An exposed strand edge beside a hydrophobic patch poses two chemical problems at once: the backbone needs hydrogen-bond partners, and the nonpolar side chains need cover from water. That was the site presented by this target, a DNA-binding protein from the TACK group of archaea, or possibly one domain of it. All structures and binding effects described here were predicted rather than measured, and could be mistaken.

Target sequence: MEMTSTSMPAIKSRPITIVEEIPISKTLKFWEGLKEGKIYATKCNKCGRLYFPPSSDCPDCLHSDMQWVELSNEAEIETFTYVVVRPTTFAEYKPYTVAIGKLKEGVKVLAWLTGFKLSQIKVGMRVKLVAKVSQEGNPTYEFVPP

Starting minibinder, 72 residues: DYYEAYTNMKNAEATIIAFPDEEDGDYMHFLVFVKDKDGNERRYRYRAEVVDDESFTRVLMLIALDVDRILN

Structure prediction before any mutation:
Amino acid sequence: MEMTSTSMPAIKSRPITIVEEIPISKTLKFWEGLKEGKIYATKCNKCGRLYFPPSSDCPDCLHSDMQWVELSNEAEIETFTYVVVRPTTFAEYKPYTVAIGKLKEGVKVLAWLTGFKLSQIKVGMRVKLVAKVSQEGNPTYEFVPP
Amino acid sequence: DYYEAYTNMKNAEATIIAFPDEEDGDYMHFLVFVKDKDGNERRYRYRAEVVDDESFTRVLMLIALDVDRILN
């Protein structure tokens, strides 16, 4: 029998860096871009690496000399997760899907995946990354059918 | 209440059961049951701060990335 390589260790908490606090003045380009149907990333002017979500600093070079780059909208799904709230008596908690897609620029994007039946979703499928406005009026972005 | 999440990766599938920490309501536990393409099964447990739906989703996807990294 192929071994399991891990016992059940006390797994420490994952880093909690959940939502990067982004001052509006430093991210205005991103938000204005979404309203225009454009999705921006930042590129380090020293090493050339691309970051999404946009970063005001290069974590590899430890400086803030970054430029804005508009991303393409073609992506390939690498991972997707279907989420269900149990028990199902809470009808207001509808199932949803989130995915990580790789764009042709090589950057990975985490976004909702909508417009598909669950049976249609597969790793490796092609999707379109689009800017949208949520029901609350907030700009956002999602993966949708091409 | 608890969450069930079904993650699909190139070479593995995972079921994730997530539920609140009984002692600190700002934290959740994530039990991760992985099955790779060869049928090998592995189990992981994560504990992370979850304060809203966005942080919950981010933790789920960080777990998926971490599991994918470990299996490669």
């Amino acid at each position: 029998m192929e071994m399991t390589s891990t016992s059940m260790p006390a797994i420490k908490s994952r880093p909690i860096t959940i939502v990067e606090e982004i001052p509006i003045s430093k991210t205005l380009k991103f938000w204005e871009g979404l309203k225009e149907g454009k999705i921006y990333a930042t590129k380090c002017n020293k090493c050339g690496r691309l970051y999404f979500p946009p970063s005001s600093d290069c974590p590899d070079c430890l400086h803030s000399d970054m430029q804005w780059v508009e991303l393409s909208n073609e992506a390939e799904i690498e991972t997707f997760t279907y989420v269900v709230v149990r028990p199902t008596t809470f009808a207001e908690y509808k199932p949803y899907t989130v995915a990580i897609g790789k764009l042709k620029e090589g950057v990975k994007v985490l976004a909702w995946l909508t417009g598909f039946k669950l049976s249609q979703i597969k790793v490796g499928m092609r999707v379109k990354l689009v800017a949208k406005v949520s029901q609350e009026g907030n700009p956002t972005y999602e993966f949708v059918p091409p | 209440d608890y969450y069930e999440a079904y993650t699909n990766m190139k070479n593995a599938e995972a079921t994730i059961i997530a539920f609140p920490d009984e002692e600190d309501g700002d934290y959740m536990h994530f039990l991760v049951f992985v099955k790779d393409k060869d049928g090998n099964e592995r189990r992981y447990r994560y504990r992370a701060e979850v304060v809203d739906d966005e942080s919950f989703t981010r933790v789920l996807m960080l777990i998926a990335l971490d599991v994918d990294r470990i299996l490669n």

The binder's first strand paired with the target's edge, with backbone hydrogen bonds from Y2, E4, Y6 and N8 to target R86, V84, Y82 and F80, respectively. Its helix lay alongside, setting M61 against target V98, A99, I100 and L110. Each variant was made from the incumbent, the best design up to that point, and compared with it. Residues belong to the binder unless identified as the target's.

## Variant 1: M9A and L65E

Loop residue M9 only grazed target E78, T79 and V123, while helix residue L65 rested on target I100. According to the prediction, the variant bound better than the starting design, and it became the incumbent.

A9 settled against target T79, and M61 reached target F80. E65 kept the contact with target I100 and hydrogen-bonded to target T79, despite the nearby negative charge of target E78. Glutamate may have suited this border by offering both a nonpolar stem and a polar tip, although the smaller loop residue could also have helped.

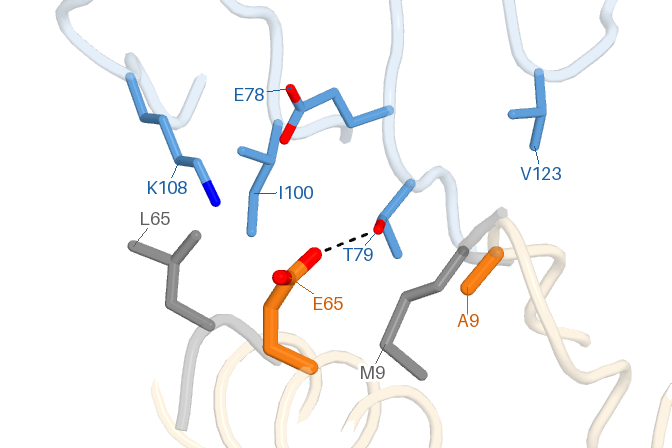
L65E and M9A, with old side chains in gray, new ones in orange, and target E78, T79, I100, K108 and V123 in blue. Dashes in these pictures mark polar contacts in a single prediction; the text goes by what most predictions agree on, which may be fewer bonds.

## Variant 2: N8F and D66E

N8 lay against target F80 and paired with its backbone; D66, on the helix, had no stable target contact. The variant's predicted affinity came out behind the incumbent's.

F8 preserved both interactions and E66 found no partner, but the binder shifted, parting A9 from target T79 and M61 from target F80. Accommodating the aromatic ring may have displaced them.

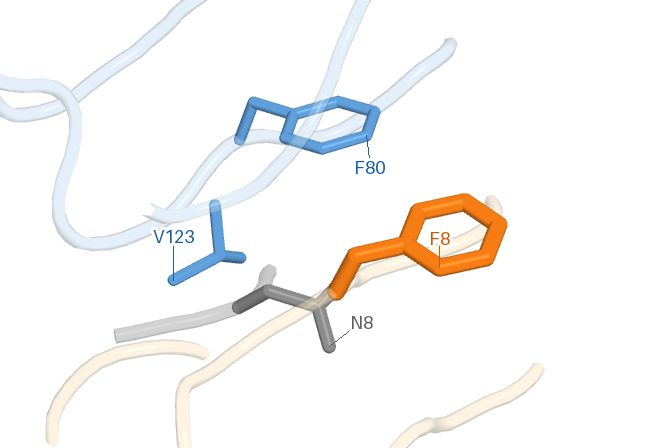
N8F beside target F80 and V123.

## Variant 3: Y3R, N8Q and D53E

On the first strand, Y3 touched target V85 and N8 paired with target F80; helix residue D53 had no lasting partner. Together the substitutions neither helped nor hurt computed binding appreciably, and they were not kept.

R3 and Q8 retained the old contacts, Q8 also reached target V123, and both R3 and E53 hydrogen-bonded to target Y96. The new polar bonds may have done little more than replace bonds to water.

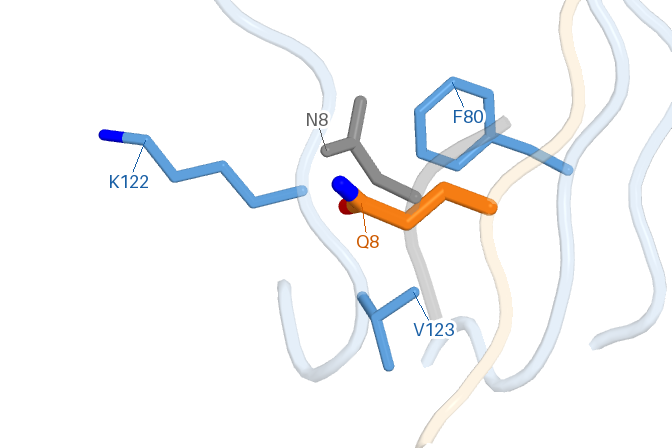
N8Q with target F80, K122 and V123.

## Variant 4: E4L, K10F and V59N

E4 paired with the backbone of target V84, loop residue K10 brushed target E78 and V123, and helix residue V59 made no consistent contact. With these substitutions, modelled binding dropped sharply.

No reliable complex emerged, so there were no new contacts to interpret. Asparagine, a poor helix former, may have unsettled the binder, but either of the other changes could have been responsible.

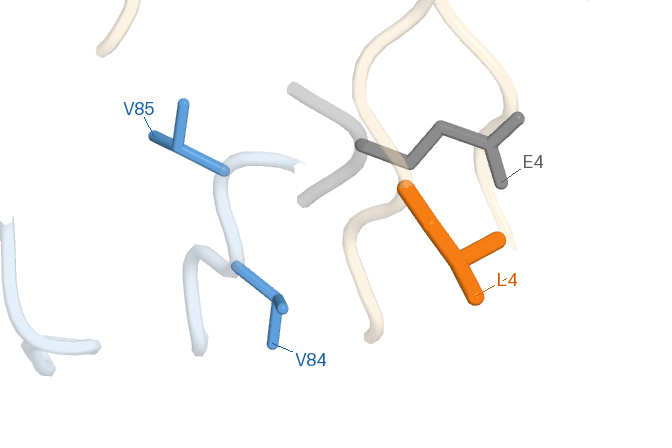
E4L near target V84 and V85.

## Variant 5: E49R and E65L

E49, on the fourth strand, had no regular target partner, whereas E65 touched target I100 and hydrogen-bonded to target T79. The pair was predicted to be strongly affinity-reducing.

R49 merely skimmed target A10, I11 and K12. The restored leucine still met target I100 but could not form the hydrogen bond, and M61 left target F80 as the binder moved. This suggested a role for the glutamate's polar tip, without excluding a cost from E49R.

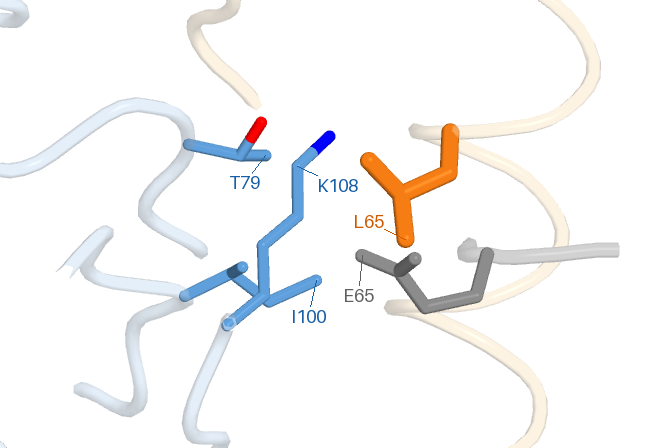
E65L among target T79, I100 and K108.

## Variant 6: E49R, M61F and E65K

M61 nestled among target T79, F80, V98, A99, I100 and L110, E65 bridged target T79 and I100, and E49 was unengaged. The computed effect was to weaken binding greatly.

In the shifted complex, F61 lost target T79 and F80, K65 kept only target I100, and R49 remained free. A9 also left target T79. A rigid ring probably followed this surface less well than flexible methionine, though the lost hydrogen bond offered another explanation.

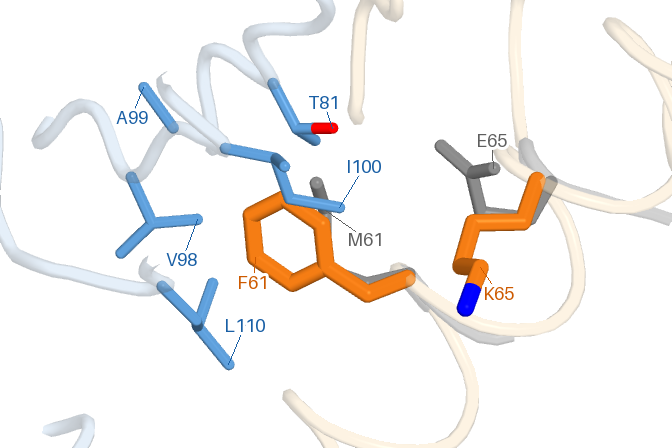
M61F and E65K with target T81, V98, A99, I100 and L110, the old binder overlaid on the new pose.

## Variant 7: T7I, N8F and E65L

T7 hydrogen-bonded to target T81, N8 to the backbone of target F80, and E65 to target T79. The prediction had this variant binding worse than the incumbent.

F8 maintained the strand pairing, I7 made only nonpolar contact with target T81, and L65 had no stable partner. The helix moved, bringing F56 and L60 onto target V83 while M61 left target T79 and F80. The added hydrophobic contact apparently failed to repay these losses.

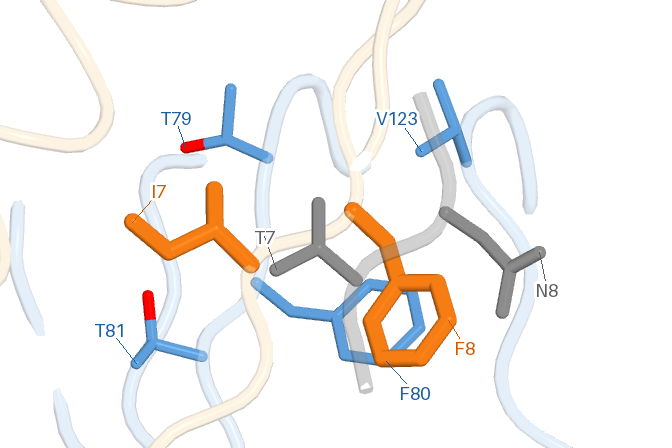
N8F and T7I against target T79, F80, T81 and V123.

## Variant 8: R43Y, E49L and T57M

On the fourth strand, R43 grazed target E2 and T4 and E49 had no steady partner; on the helix, T57 touched target V98. Predicted affinity came out about even with the incumbent's, and the incumbent stayed.

The binder repositioned, with Y43 on target M8, L49 brushing target I18, and M57 spanning target V98, L110 and W112. R45 and Y46 also engaged target R14. The contacts did not explain why this broader interface brought no gain.

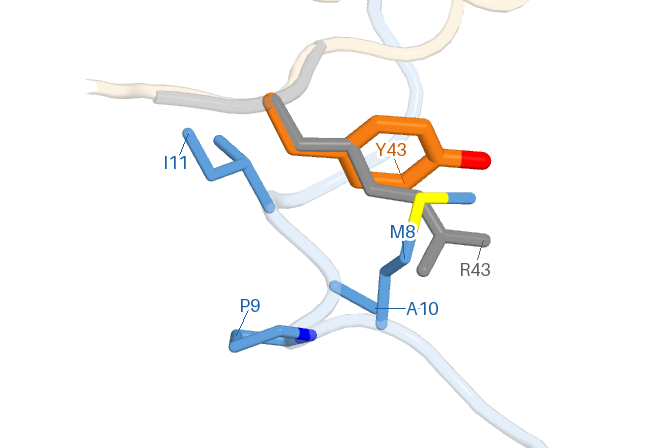
R43Y with target M8, P9, A10 and I11, the old binder overlaid on the new pose.

## Variant 9: D1Y and D66F

D1, at the binder's amino terminus, lightly touched target T88, and D66 made no lasting contact. Replacing both with aromatic residues hurt modelled binding badly.

Y1 lay against target S13 and P87, while F66 found no partner. A9 and M61 lost target T79, and M61 also lost target F80. The new contact at one end of the strand may have pulled the other end out of position.

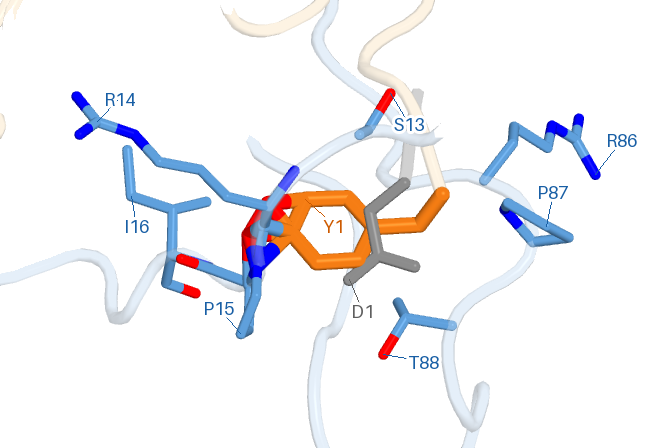
D1Y near target S13, P87, T88 and their neighbours, the old binder overlaid on the new pose.

## Variant 10: Y6L, A9L and E22M

Y6 paired with the backbone of target Y82, A9 sat against target T79, and loop residue E22 had no stable contact. Binding fell steeply in the prediction.

The binder could not be placed with confidence. Leucine might have crowded the space that alanine occupied, or the strand might have needed its tyrosine, but neither possibility was isolated.

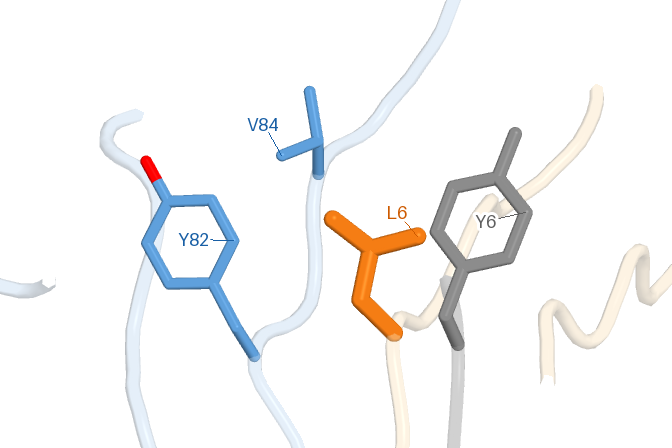
Y6L beside target Y82 and V84.

## Variant 11: Y6E, T7I and N8Y

These consecutive strand residues hydrogen-bonded to target Y82, T81 and F80, respectively. Their joint replacement was computed to be strongly affinity-reducing.

E6 and Y8 kept the backbone bonds, but I7 touched target T81 without a hydrogen bond. The binder shifted, taking A9 off target T79 and M61 off target F80. Backbone pairing alone seemed insufficient to keep the neighbouring loop and helix seated.

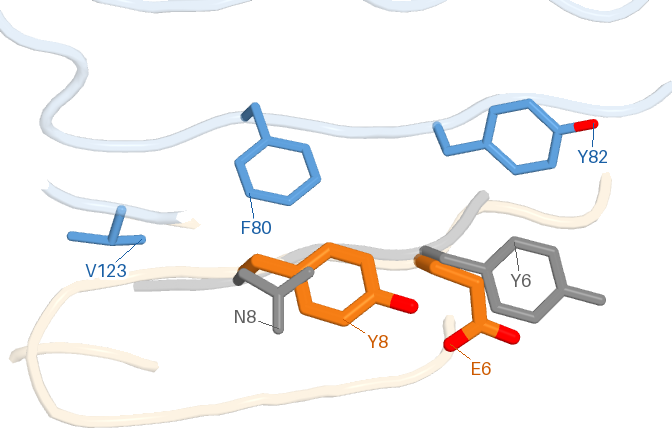
N8Y and Y6E with target F80, Y82 and V123, the old binder overlaid on the new pose.

## Variant 12: E22V and M61E

E22 had no regular target partner, while M61 covered the hydrophobic patch around target V98, I100 and L110. The expected effect of the pair was much weaker binding.

V22 remained unengaged, and in the altered pose E61 retained only target I100 and L110. The likeliest cause was the carboxylate, which is costly to strip of water against a nonpolar surface.

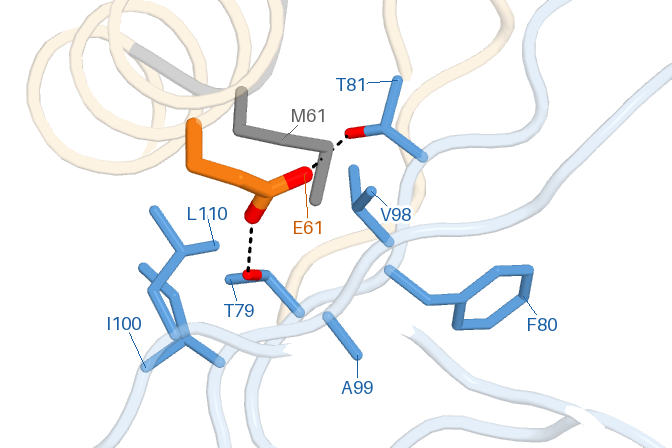
M61E among target T79, F80, T81, V98, A99, I100 and L110.

## Variant 13: Y6I and T7Y

Y6 paired with target Y82, and T7 hydrogen-bonded to target T81. According to the prediction, this variant bound far worse than the incumbent.

I6 preserved the pairing, but Y7 gave up the hydrogen bond and leaned on target T79. A9 and M61 both lost that residue, suggesting that the large ring had displaced them. A new hydrogen bond from T57 to target Y96 did not compensate.

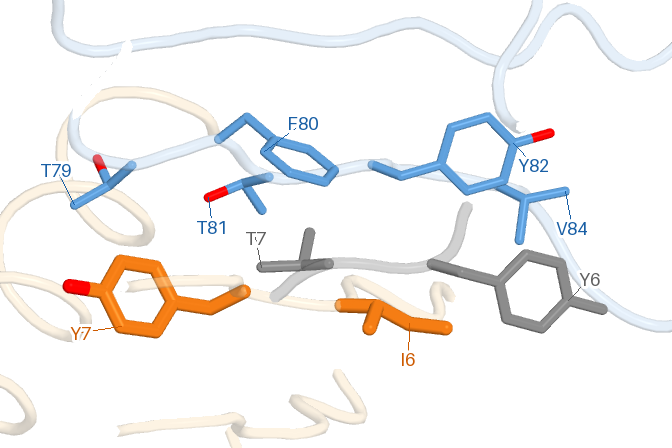
Y6I and T7Y along target T79, F80, T81, Y82 and V84.

## Variant 14: A5L, D52I and I70Q

Strand residue A5 rested on target V83; neither loop residue D52 nor helix residue I70 held a target contact. Computed affinity came out far behind the incumbent's.

No dependable binding arrangement was found. Leucine may have been too large for the space beside target V83, although effects of the other substitutions on the binder's fold remained possible.

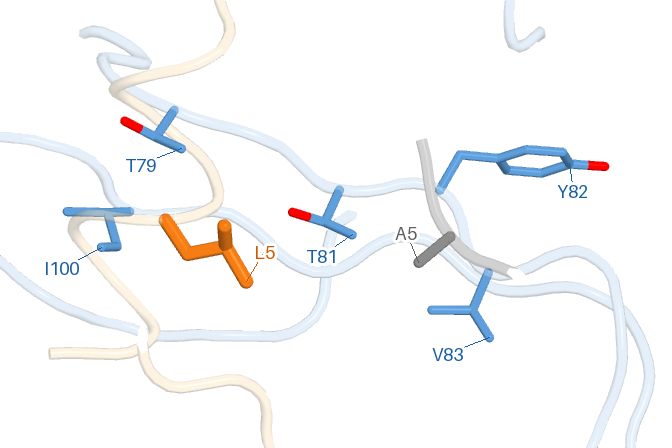
A5L with target T79, T81, Y82, V83 and I100, the variant overlaid on the earlier design's pose.

## Variant 15: Y3M and T57F

Y3 lay against target V85, and T57 against target V98. The two substitutions hurt predicted binding.

M3 only grazed target V85. F57 reached target W112 as well as V98, and D68 gained a hydrogen bond to target T79, but M61 lost target T79, F80 and V98. The ring may have levered the helix away from its earlier seat, compounding the looser strand contact.

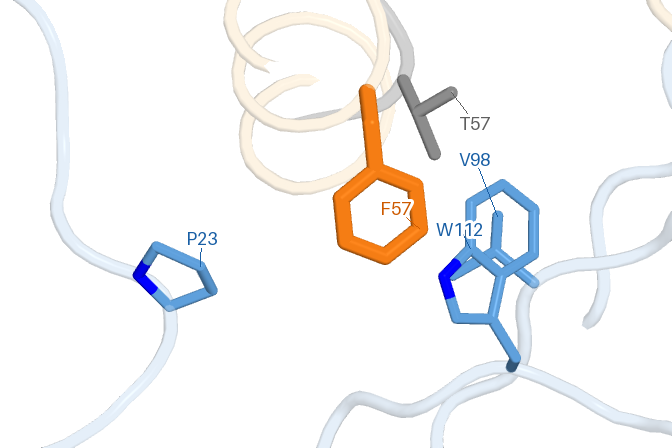
T57F with target P23, V98 and W112, the old binder overlaid on the new pose.

## Variant 16: E4F, D53L and D66V

Of these acidic residues, only E4 consistently engaged the target, through its backbone at V84. With all three made hydrophobic, modelled binding dropped sharply.

F4 kept the pairing, and L53 met target Y93 and Y96 in a shifted complex. E4 had formed a salt bridge with target R86 in the starting design, so its charge may have mattered even though that bridge was not steady in the incumbent.

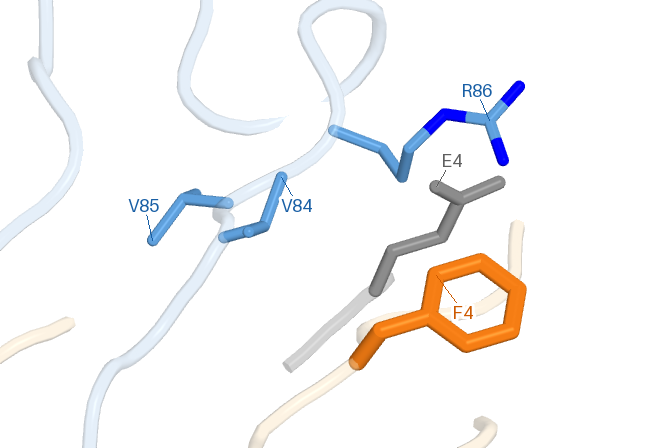
E4F beside target V84, V85 and R86.

## Variant 17: E4N and D66S

E4, paired with target V84, and the unengaged D66 both became neutral polar residues. The combination was predicted to reduce affinity greatly.

N4 held the backbone bond and S66 found no partner, while the binder moved and M61 lost target F80. Since polar replacements also fared poorly, lost negative charge was a plausible common cause, though the two positions could not be separated.

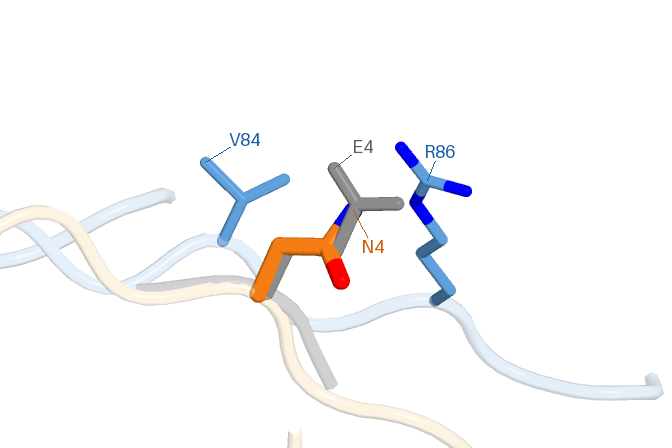
E4N with target V84 and R86, the old binder overlaid on the new pose.

## Variant 18: A64V, D66E and I70K

All three positions lay on the helix, where A64 brushed target T79 and T81, and D66 and I70 had no stable contact. The computed effect was to strengthen binding greatly, and the variant became the incumbent.

V64 still only brushed the same residues, E66 remained free, and K70 grazed target I11. Elsewhere, K10 formed a salt bridge with target E78 and T57 hydrogen-bonded to target Y96, while M61 lost target F80. The substituted residues' own contacts did not explain the gain. An indirect effect was plausible, as glutamate favors helices more than aspartate does and lysine suits a helix's carboxyl end.

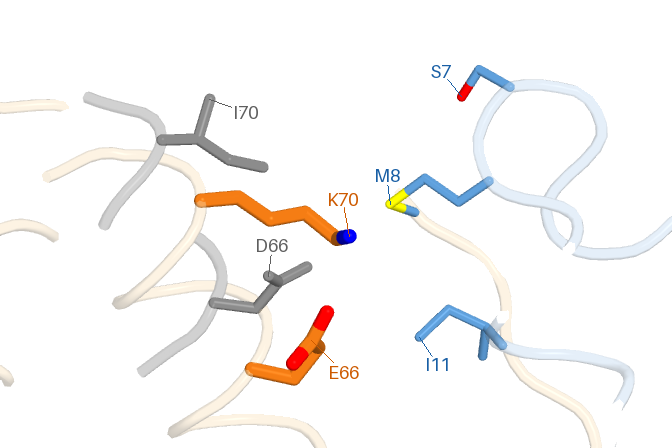
D66E and I70K with target S7, M8 and I11.

## The resulting design

The best design was variant 18, which carried M9A, A64V, L65E, D66E and I70K and was predicted to bind far better than the start, with a confidently modelled interface.

Final sequence: DYYEAYTNAKNAEATIIAFPDEEDGDYMHFLVFVKDKDGNERRYRYRAEVVDDESFTRVLMLIVEEVDRKLN

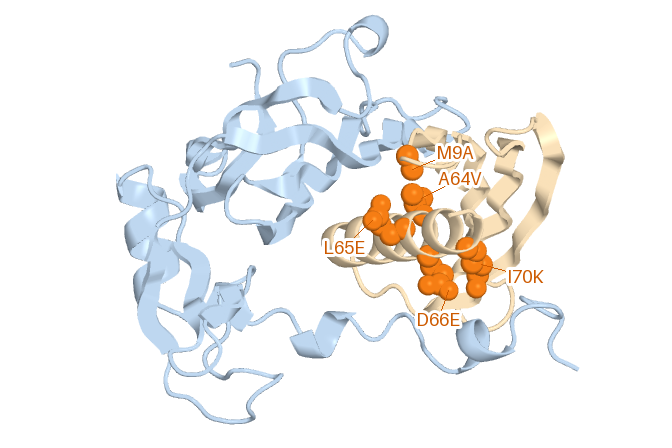
The whole final complex, with the target in pale blue, the binder in pale orange, and side chains that differ from the start as orange spheres.

Because substitutions always came in groups, preferences at single positions remained inferences. The predictions favored a strand paired through positions 2, 4, 6 and 8, with glutamate at 4 near target R86, tyrosine at 6 against target Y82, and threonine at 7 bonding to target T81. They favored alanine at 5 and 9, an amide side chain at 8, and lysine at 10 opposite target E78. On the helix, they favored flexible methionine at 61 over target V98, A99, I100 and L110, glutamate at 65 between target T79 and I100, and the combination of V64, E66 and K70.

The changes to avoid, on these predictions, were larger side chains at 5, 7 or 9, aromatic rings at 8, 57 or 61, a negative charge at 61, and loss of the acid at 4, 65 or 66. Extra peripheral contacts were not enough on their own; the favored designs kept the strand paired and held A9, M61 and E65 together against target T79.